# Binding a strand edge and a helix face on a gamma-2-syntrophin-like protein

The site we are looking at poses two chemical problems at once. One part is the edge of a beta strand, whose backbone offers hydrogen bonds amid polar and charged side chains. Beside it runs a helical stretch with exposed nonpolar groups. A binder has to match the directional chemistry of the first while covering the second.

Our target is a gamma-2-syntrophin-like protein from Euteleostomi, possibly a single domain of it: MCSWQGEMLCFTVDFALGFTCFDSKTKNVLWRFKFSQLKGSSDDGKTRVKLLFQNLDTKQIETKELEFQDLTVVLHCIHSFIAAKVASVDPVFIDSQSIARKHTYSH

We start from this 73-residue minibinder: QPYFFNFFYFILKIIIRLLLRRGGSKEKEKLEEFIEELDENGSSGEEMIEYLRKMSNSSSIARIILKFWEQLE

Here is the predicted structure of the unmutated complex.
């Protein structure tokens, strides 16, 4: 888990929980999204980033704007966790879909 | 100027790299050309999935990528 504490907000990235933003004072969760819900991001190359999450119920994009002292570290952490999540997909399932042994694809 | 990051494209590149660990050099070259084609078109995540679906009837690699992608969603 990576965590960044601000004066008003705390932002965490966790392998199991995904992205969480909570109020620094009350510790109440303000929003939480899984890694699969992150569809895009936009940043200024300095401190500001917009994270575009798809709401699972409404299917609409919710944009969350955050500011960090070291944005590069934050983005690297996000990319590393997503890479780890993708790498955790079972490669046995992928091998079972191989064409080399099953020329004709079947259900 | 703002920097944009498409997480579908990032994930797709990782999936392809994982698949290439099992393939030969010719398959790797074709997949890398496929990624470049997608990147050059400036496609959204939905457009990239639609392209893969169109290719799935003629490309076993496209079918495998789509199956892998479905496990993430």
């Amino acid at each position: 888990m990576c965590s960044w504490q601000g004066e008003m907000l705390c932002f965490t990235v966790d392998f199991a929980l995904g992205f969480t933003c909570f109020d620094s004072k009350t510790k109440n969760v303000l929003w939480r999204f899984k890694f699969s819900q992150l569809k895009g991001s936009s940043d200024d190359g300095k401190t500001r980033v917009k994270l575009l999450f798809q709401n699972l119920d409404t299917k609409q994009i919710e944009t969350k704007e955050l500011e960090f002292q070291d944005l590069t570290v934050v983005l690297h952490c996000i990319h590393s966790f997503i890479a780890a999540k993708v790498a955790s997909v079972d490669p046995v399932f992928i091998d079972s879909q191989s064409i080399a042994r099953k020329h004709t694809y079947s259900h | 100027q703002p920097y944009f990051f498409n997480f579908f494209y990032f994930i797709l590149k990782i999936i392809i790299r994982l698949l290439l660990r099992r393939g030969g050099s010719k398959e790797k070259e074709k997949l890398e050309e496929f990624i470049e084609e997608l990147d050059e078109n400036g496609s959204s995540g939905e457009e990239m999935i639609e392209y893969l679906r169109k290719m799935s009837n003629s490309s076993s690699i496209a079918r495998i990528i789509l199956k892998f992608w479905e496990q993430l969603e």

Every structure you will hear about is predicted, and every effect on binding is a computed judgment of the modelled interface, with nothing measured.

In the starting model, a short binder strand pairs with the target's strand, while the binder's first and fourth helices lie against the helical stretch. Each trial makes changes to the best design so far, which we call the incumbent. Changes always refer to binder residues.

## The binder's strand and its neighbours

Trial 1 combines F5N and I11V, and the predicted effect on affinity is detrimental. In the incumbent, F5 makes a backbone hydrogen bond with target S41 and rests against target H79, while I11, on the first helix, covers target I82 and V86. The variant cannot be placed with confidence. Both changes remove nonpolar surface, which may be the reason, but we cannot divide the blame.

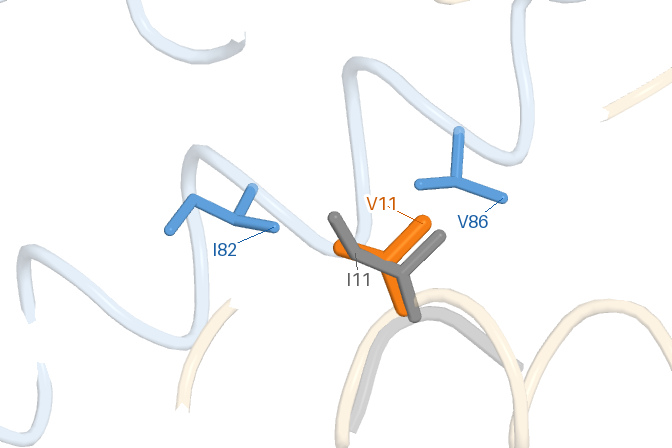
I11V near target I82 and V86, with the variant overlaid on the earlier pose; the old side chain is gray, the new one orange and the target's residues blue. Only one of the repeated predictions is pictured each time, with dashes for its possible hydrogen bonds; the text goes by what most predictions agree on, which may be fewer bonds.

With F7L and Q71Y adopted in trial 2, the binder is predicted to hold the target more loosely. F7 reaches from the target's L38–S41 segment across to I78, H79 and I82, and its backbone bonds to target K39. Q71, on the fourth helix, touches target V89 and F93. One side chain shrinks, the other grows, and no reliable pose emerges to tell us which matters.

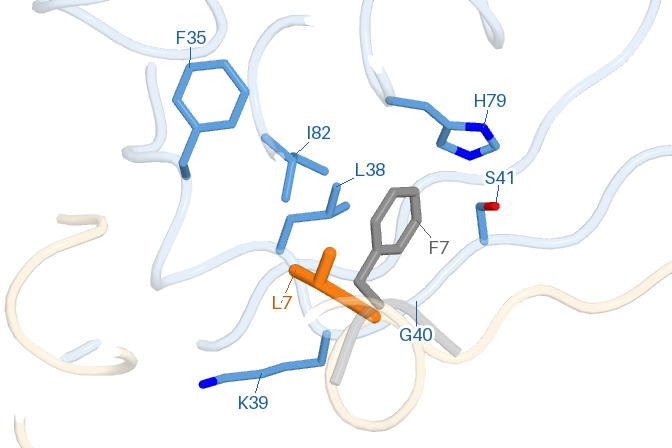
F7L among target L38, K39, G40, S41, H79 and I82.

The F4Y and F5N variant of trial 3 loses affinity in the prediction. F4 lies against target S42, and tyrosine keeps its ring while adding a hydroxyl. Asparagine again takes away the ring that met target H79. The pose is uncertain, though the change shared with trial 1 makes F5N a reasonable suspect.

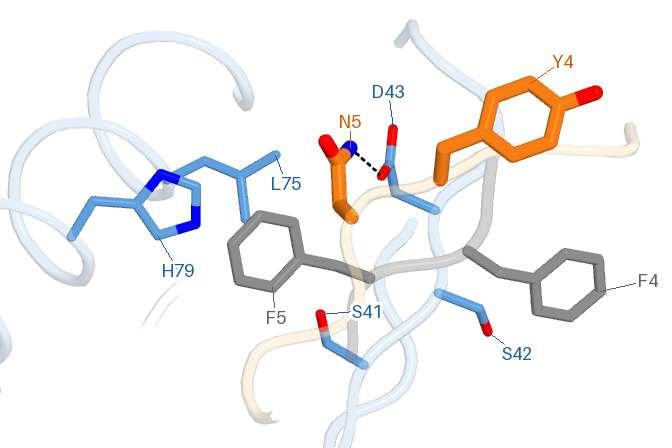
F4Y and F5N beside target S41, S42, D43 and H79.

## The fourth helix and the tail

In trial 4, introducing F68M and E73Q is expected to improve binding. F68 touched target V86, V89 and I94; methionine keeps V89 and I94, and binder L18 now packs on V86. At the tail, E73's salt bridge to target K39 gives way to a backbone hydrogen bond between Q73 and target S36. Binder L72 also picks up target K85. Perhaps flexible methionine lets the helices settle more closely. Both changes go into the new incumbent.

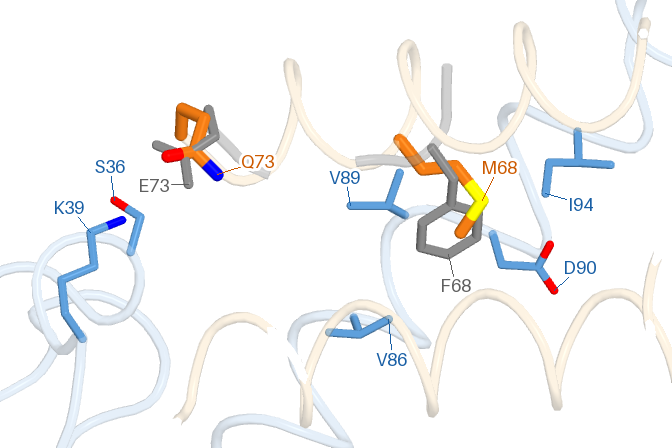
F68M and E73Q with target S36, K39, V86, V89 and I94.

Trial 5 pairs L18D with I64L, and the computed effect is strongly detrimental. L18 was against target V86 and A87, and I64 against target I94 and I99. No dependable pose remains. Aspartate is costly to strip of water against a nonpolar surface, so it is the likelier cause, although leucine's different branching could contribute.

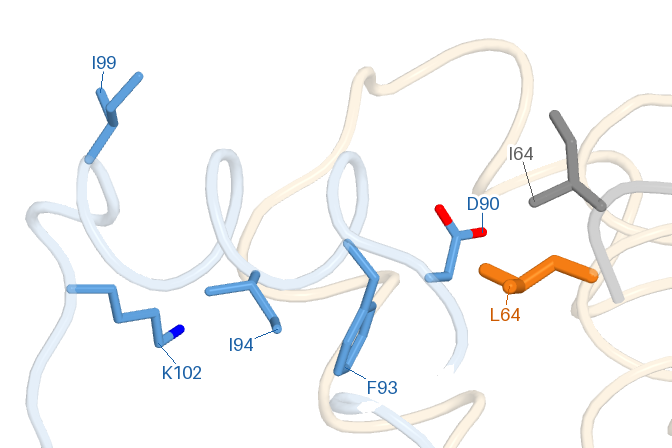
I64L near target F93, I94 and I99.

## Where the strand meets the helices

Once F5M and F7K are in place for trial 6, the modelled binder holds on far more loosely. Both phenylalanines were touching target H79, and F7 also reached target L38, I78 and I82. Lysine would bring a positive charge among those nonpolar groups and close to target K39. That is a plausible explanation, but the variant's position is unresolved.

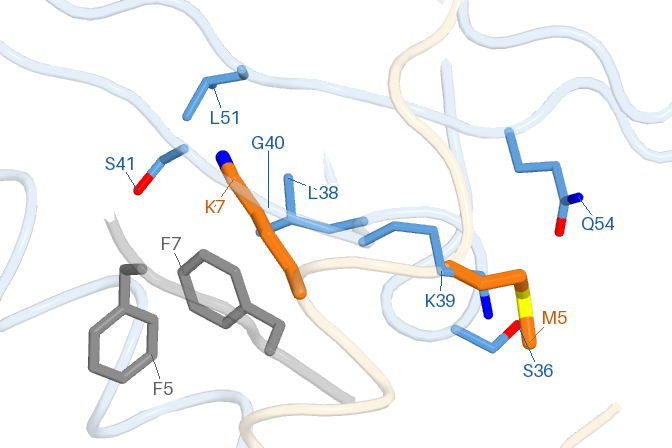
F7K and F5M overlaid on the earlier pose, near target L38, K39, G40 and S41.

Trial 7 alters the two ends of the chain, and this Q1V and Q73M variant is predicted to lose a great deal of affinity. Q1 only grazed target D43 and D44, and Q73 had its backbone hydrogen bond with target S36. Both become nonpolar in polar surroundings, and the pose turns uncertain. These modest contacts do not explain so large a loss.

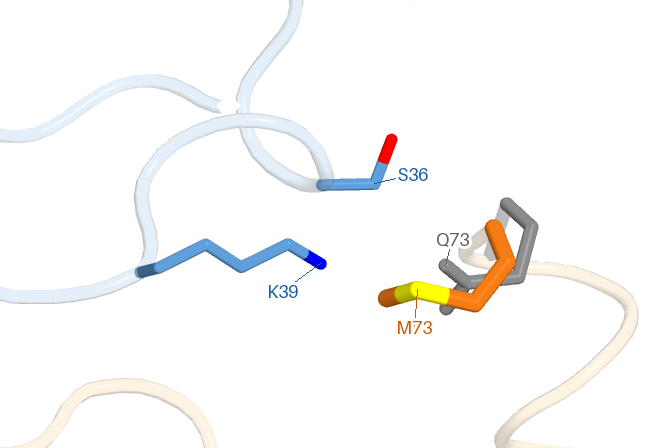
Q73M beside target S36 and K39.

If we introduce F5Q and I15Y, as trial 8 does, binding is expected to weaken sharply. Glutamine puts a polar amide where a ring lay on target H79. Tyrosine adds bulk where I15 just brushed target V86. Lost packing or crowding could be responsible, and we have no trustworthy pose to decide between them.

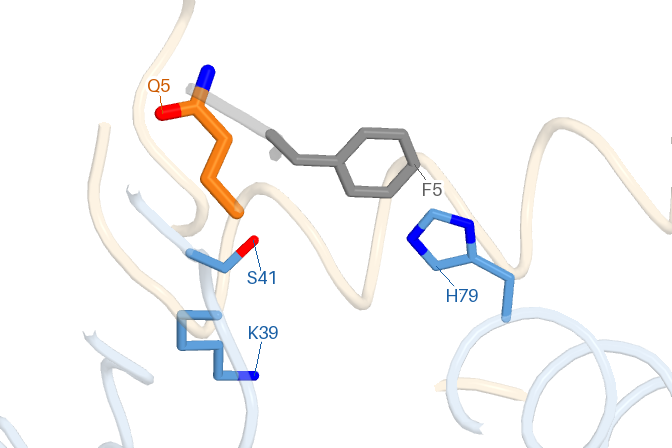
F5Q overlaid on the earlier pose, with target K39, S41 and H79.

For R22Y with L72V, trial 9, the predicted effect on affinity is severely detrimental. R22, on the first helix, formed a salt bridge with target D95, which tyrosine cannot do. L72 spanned target K85, V86 and V89, and valine has less reach. The complex is no longer modelled with confidence, and either loss might account for that.

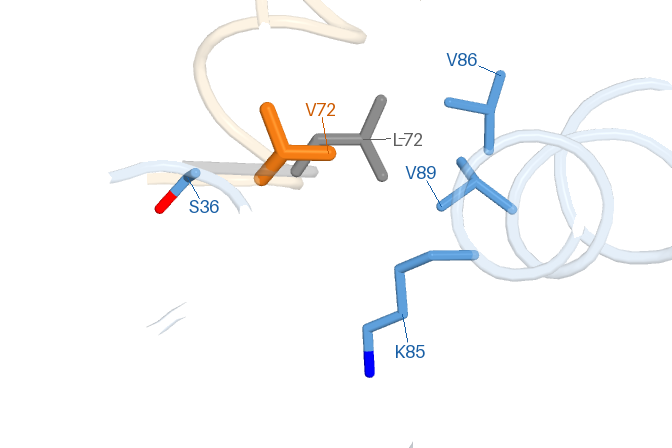
L72V overlaid on the earlier pose, with target K85, V86 and V89.

After F5Q and Q73N in trial 10, the binder is computed to bind much more weakly. Q73N shortens the residue that bonded to target S36 but keeps its amide, while F5Q again removes the ring from target H79. No firm pose is found. Seeing F5Q fare badly with a different partner adds to our suspicion that position 5 matters.

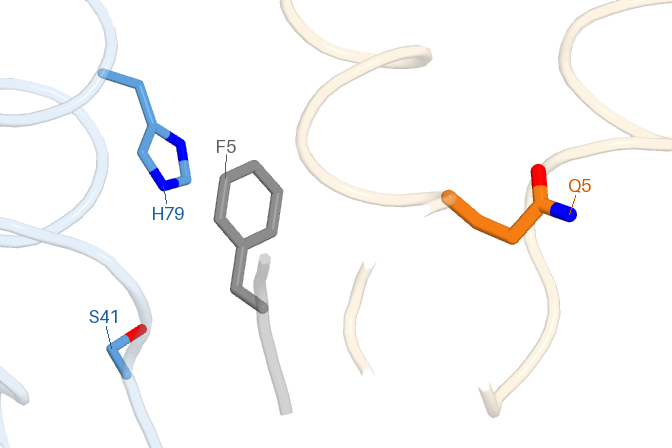
F5Q overlaid on the earlier pose, next to target S41 and H79.

## Along the target's helical face

The I14L and Q71R variant, trial 11, gains predicted affinity. Leucine covers target A83 and V86, just as isoleucine did. Q71 was by now touching only target V89, whereas arginine extends to F93 and I94, presumably using its long hydrocarbon stem.

The neighbours shift too. Binder L19 and M68 gain target P91, and binder K67 gains target I94. Meanwhile, binder I11 leaves target V86, and binder L18 leaves V86 and A87. The benefit may come from better coverage of the target's P91–I94 stretch. The pair is carried forward as the incumbent.

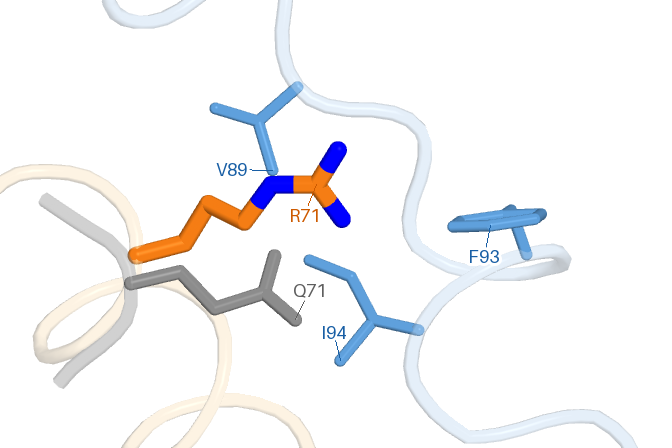
Q71R with target V89, F93 and I94.

## The target's strand edge

Put in F7V and G45E for trial 12, and binding is predicted to improve greatly. Valine keeps target L38 and K39, including the backbone hydrogen bond, but gives up G40, I78, H79 and I82. Binder F5 now reaches target I82, and binder I11 and L18 return to target V86, although binder R71 lets go of target I94.

On the binder's third helix, G45 had no lasting contact, and E45 forms a salt bridge with target K39. Notice that this lysine lost its earlier partner in trial 4. The new charge pair could drive the gain, as could repacking around valine, and we cannot separate them. This variant becomes the incumbent.

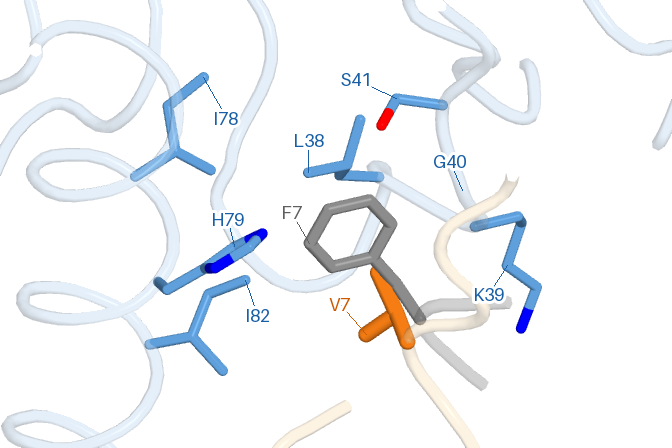
F7V with target L38, K39, G40, I78, H79 and I82.

Trial 13 tries F4L and E45D, with a heavily detrimental effect on computed affinity. Leucine replaces the ring on target S42. Aspartate keeps the charge of E45 but is one methylene shorter, so it may struggle to reach target K39. That remains a guess, since the variant has no well-defined pose.

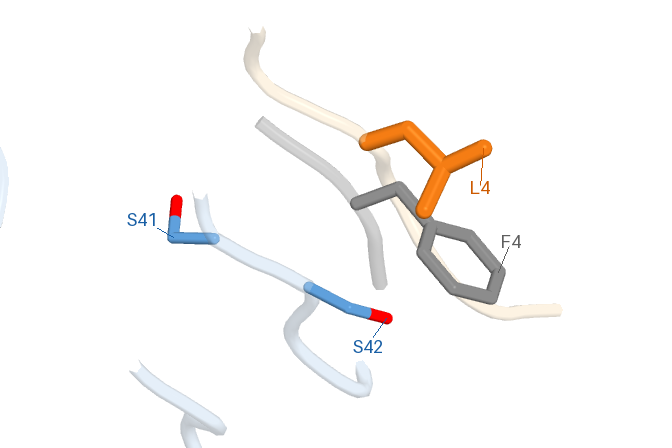
F4L beside target S41 and S42.

With F5R and L72M in trial 14, the binder is expected to grip far more loosely. Here we can inspect the new contacts. R5 keeps the backbone bond to target S41 and adds a salt bridge with target D43, but abandons H79 and I82. M72 retains leucine's partners, target K85, V86 and V89, while binder I11 loses V86. An exposed salt bridge seems a poor trade for aromatic packing.

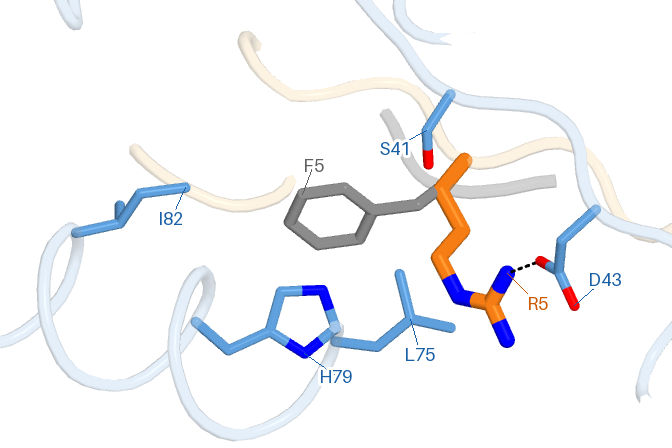
F5R with target S41, D43, H79 and I82.

## Back on the helical face

The trial 15 variant, F10D with L72M, suffers a large predicted loss of affinity. F10, on the first helix, shares target H79 and I82 with binder F5, and aspartate would put a charge on that patch. The docking is now uncertain. Methionine preserved its contacts in trial 14, which points toward F10D, though L72M is present in both losses.

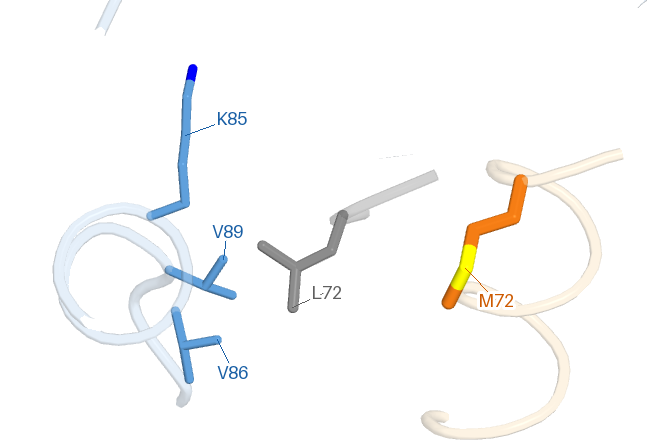
L72M overlaid on the earlier pose, with target K85, V86 and V89.

If I15Y and R22K are introduced, in trial 16, modelled binding weakens. I15 skimmed target V86, and R22 in this incumbent rests on target P91; neither replacement holds a consistent contact. Binder L14 and L18 lose target V86, and binder I11 loses target I82. Binder M68 and L72 pick up V86 and I82 respectively, but this apparently does not make up for the first helix's lost packing.

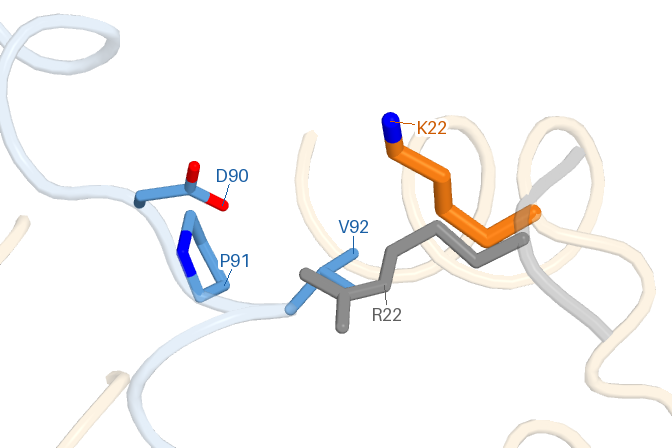
R22K near target D90, P91 and V92.

Trial 17 brings F5H and K67Q, and the expected effect on affinity is very detrimental. Q67 still touches target I94, as lysine did. H5 keeps the backbone bond to target S41 but no longer packs on H79 or I82. This suggests that a smaller, more polar ring cannot stand in for phenylalanine, although the lost lysine charge may also count.

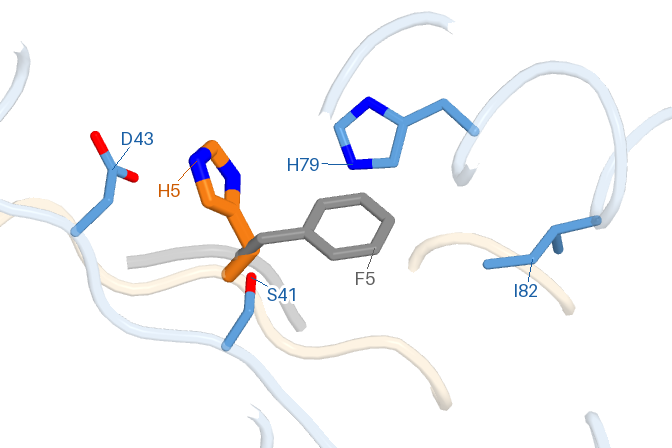
F5H with target S41, D43, H79 and I82.

Once F4M and L14R are adopted in trial 18, the binder is predicted to bind about as before. M4 still lies on target S42, and R14 still covers target A83 and V86, probably with its stem while the charged tip stays in water. Binder F10 adds target A83. With no clear advantage, the incumbent stays.

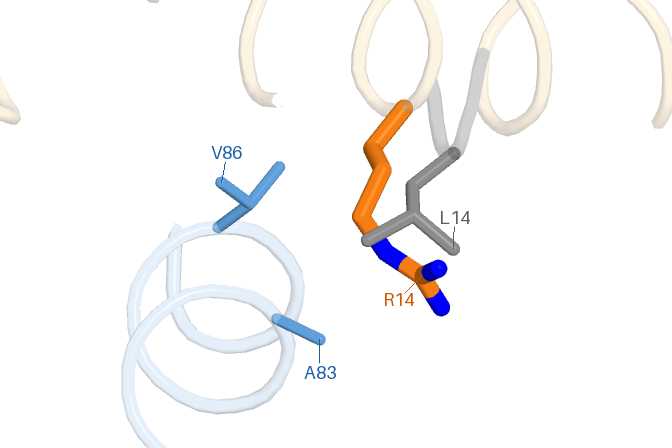
L14R against target A83 and V86.

## What this target asks of a binder

The best design overall comes from trial 12. It carries F7V, I14L, G45E, F68M, Q71R and E73Q, has a confidently modelled interface, and is predicted to bind far better than our starting point.

Its sequence is: QPYFFNVFYFILKLIIRLLLRRGGSKEKEKLEEFIEELDENGSSEEEMIEYLRKMSNSSSIARIILKMWERLQ

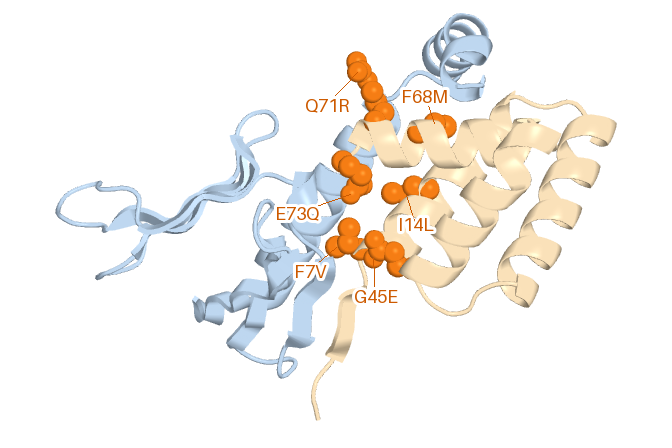
The final complex, with the target pale blue, the binder pale orange and the side chains that differ from the start as orange spheres.

Because changes came in pairs, the lessons about single positions are inferences. At the strand edge, the predictions favor backbone pairing of binder Y3, F5 and V7 with target D43, S41 and K39. They favor phenylalanine at binder positions 5 and 10, over target H79 and I82; every variant that replaced either one fared worse. Position 7 can be as small as valine, at least alongside a glutamate at 45 that reaches target K39.

On the helical face, they favor nonpolar side chains at binder positions 11, 18 and 72 around target V86. They also favor methionine at 68 and arginine at 71 over target V89, with M68 extending to P91 and I94. Binder positions 4 and 14 appear more forgiving, accepting methionine and arginine together.

The predictions argue against polar replacements at binder position 5, aspartate at 10 or 18, lysine at 7 and tyrosine at 15. Shortening residues 11, 45 or 72 also calls for caution. Above all, they favor keeping the target's nonpolar face covered, and adding a charge pair where it can reach its partner without uncovering that face.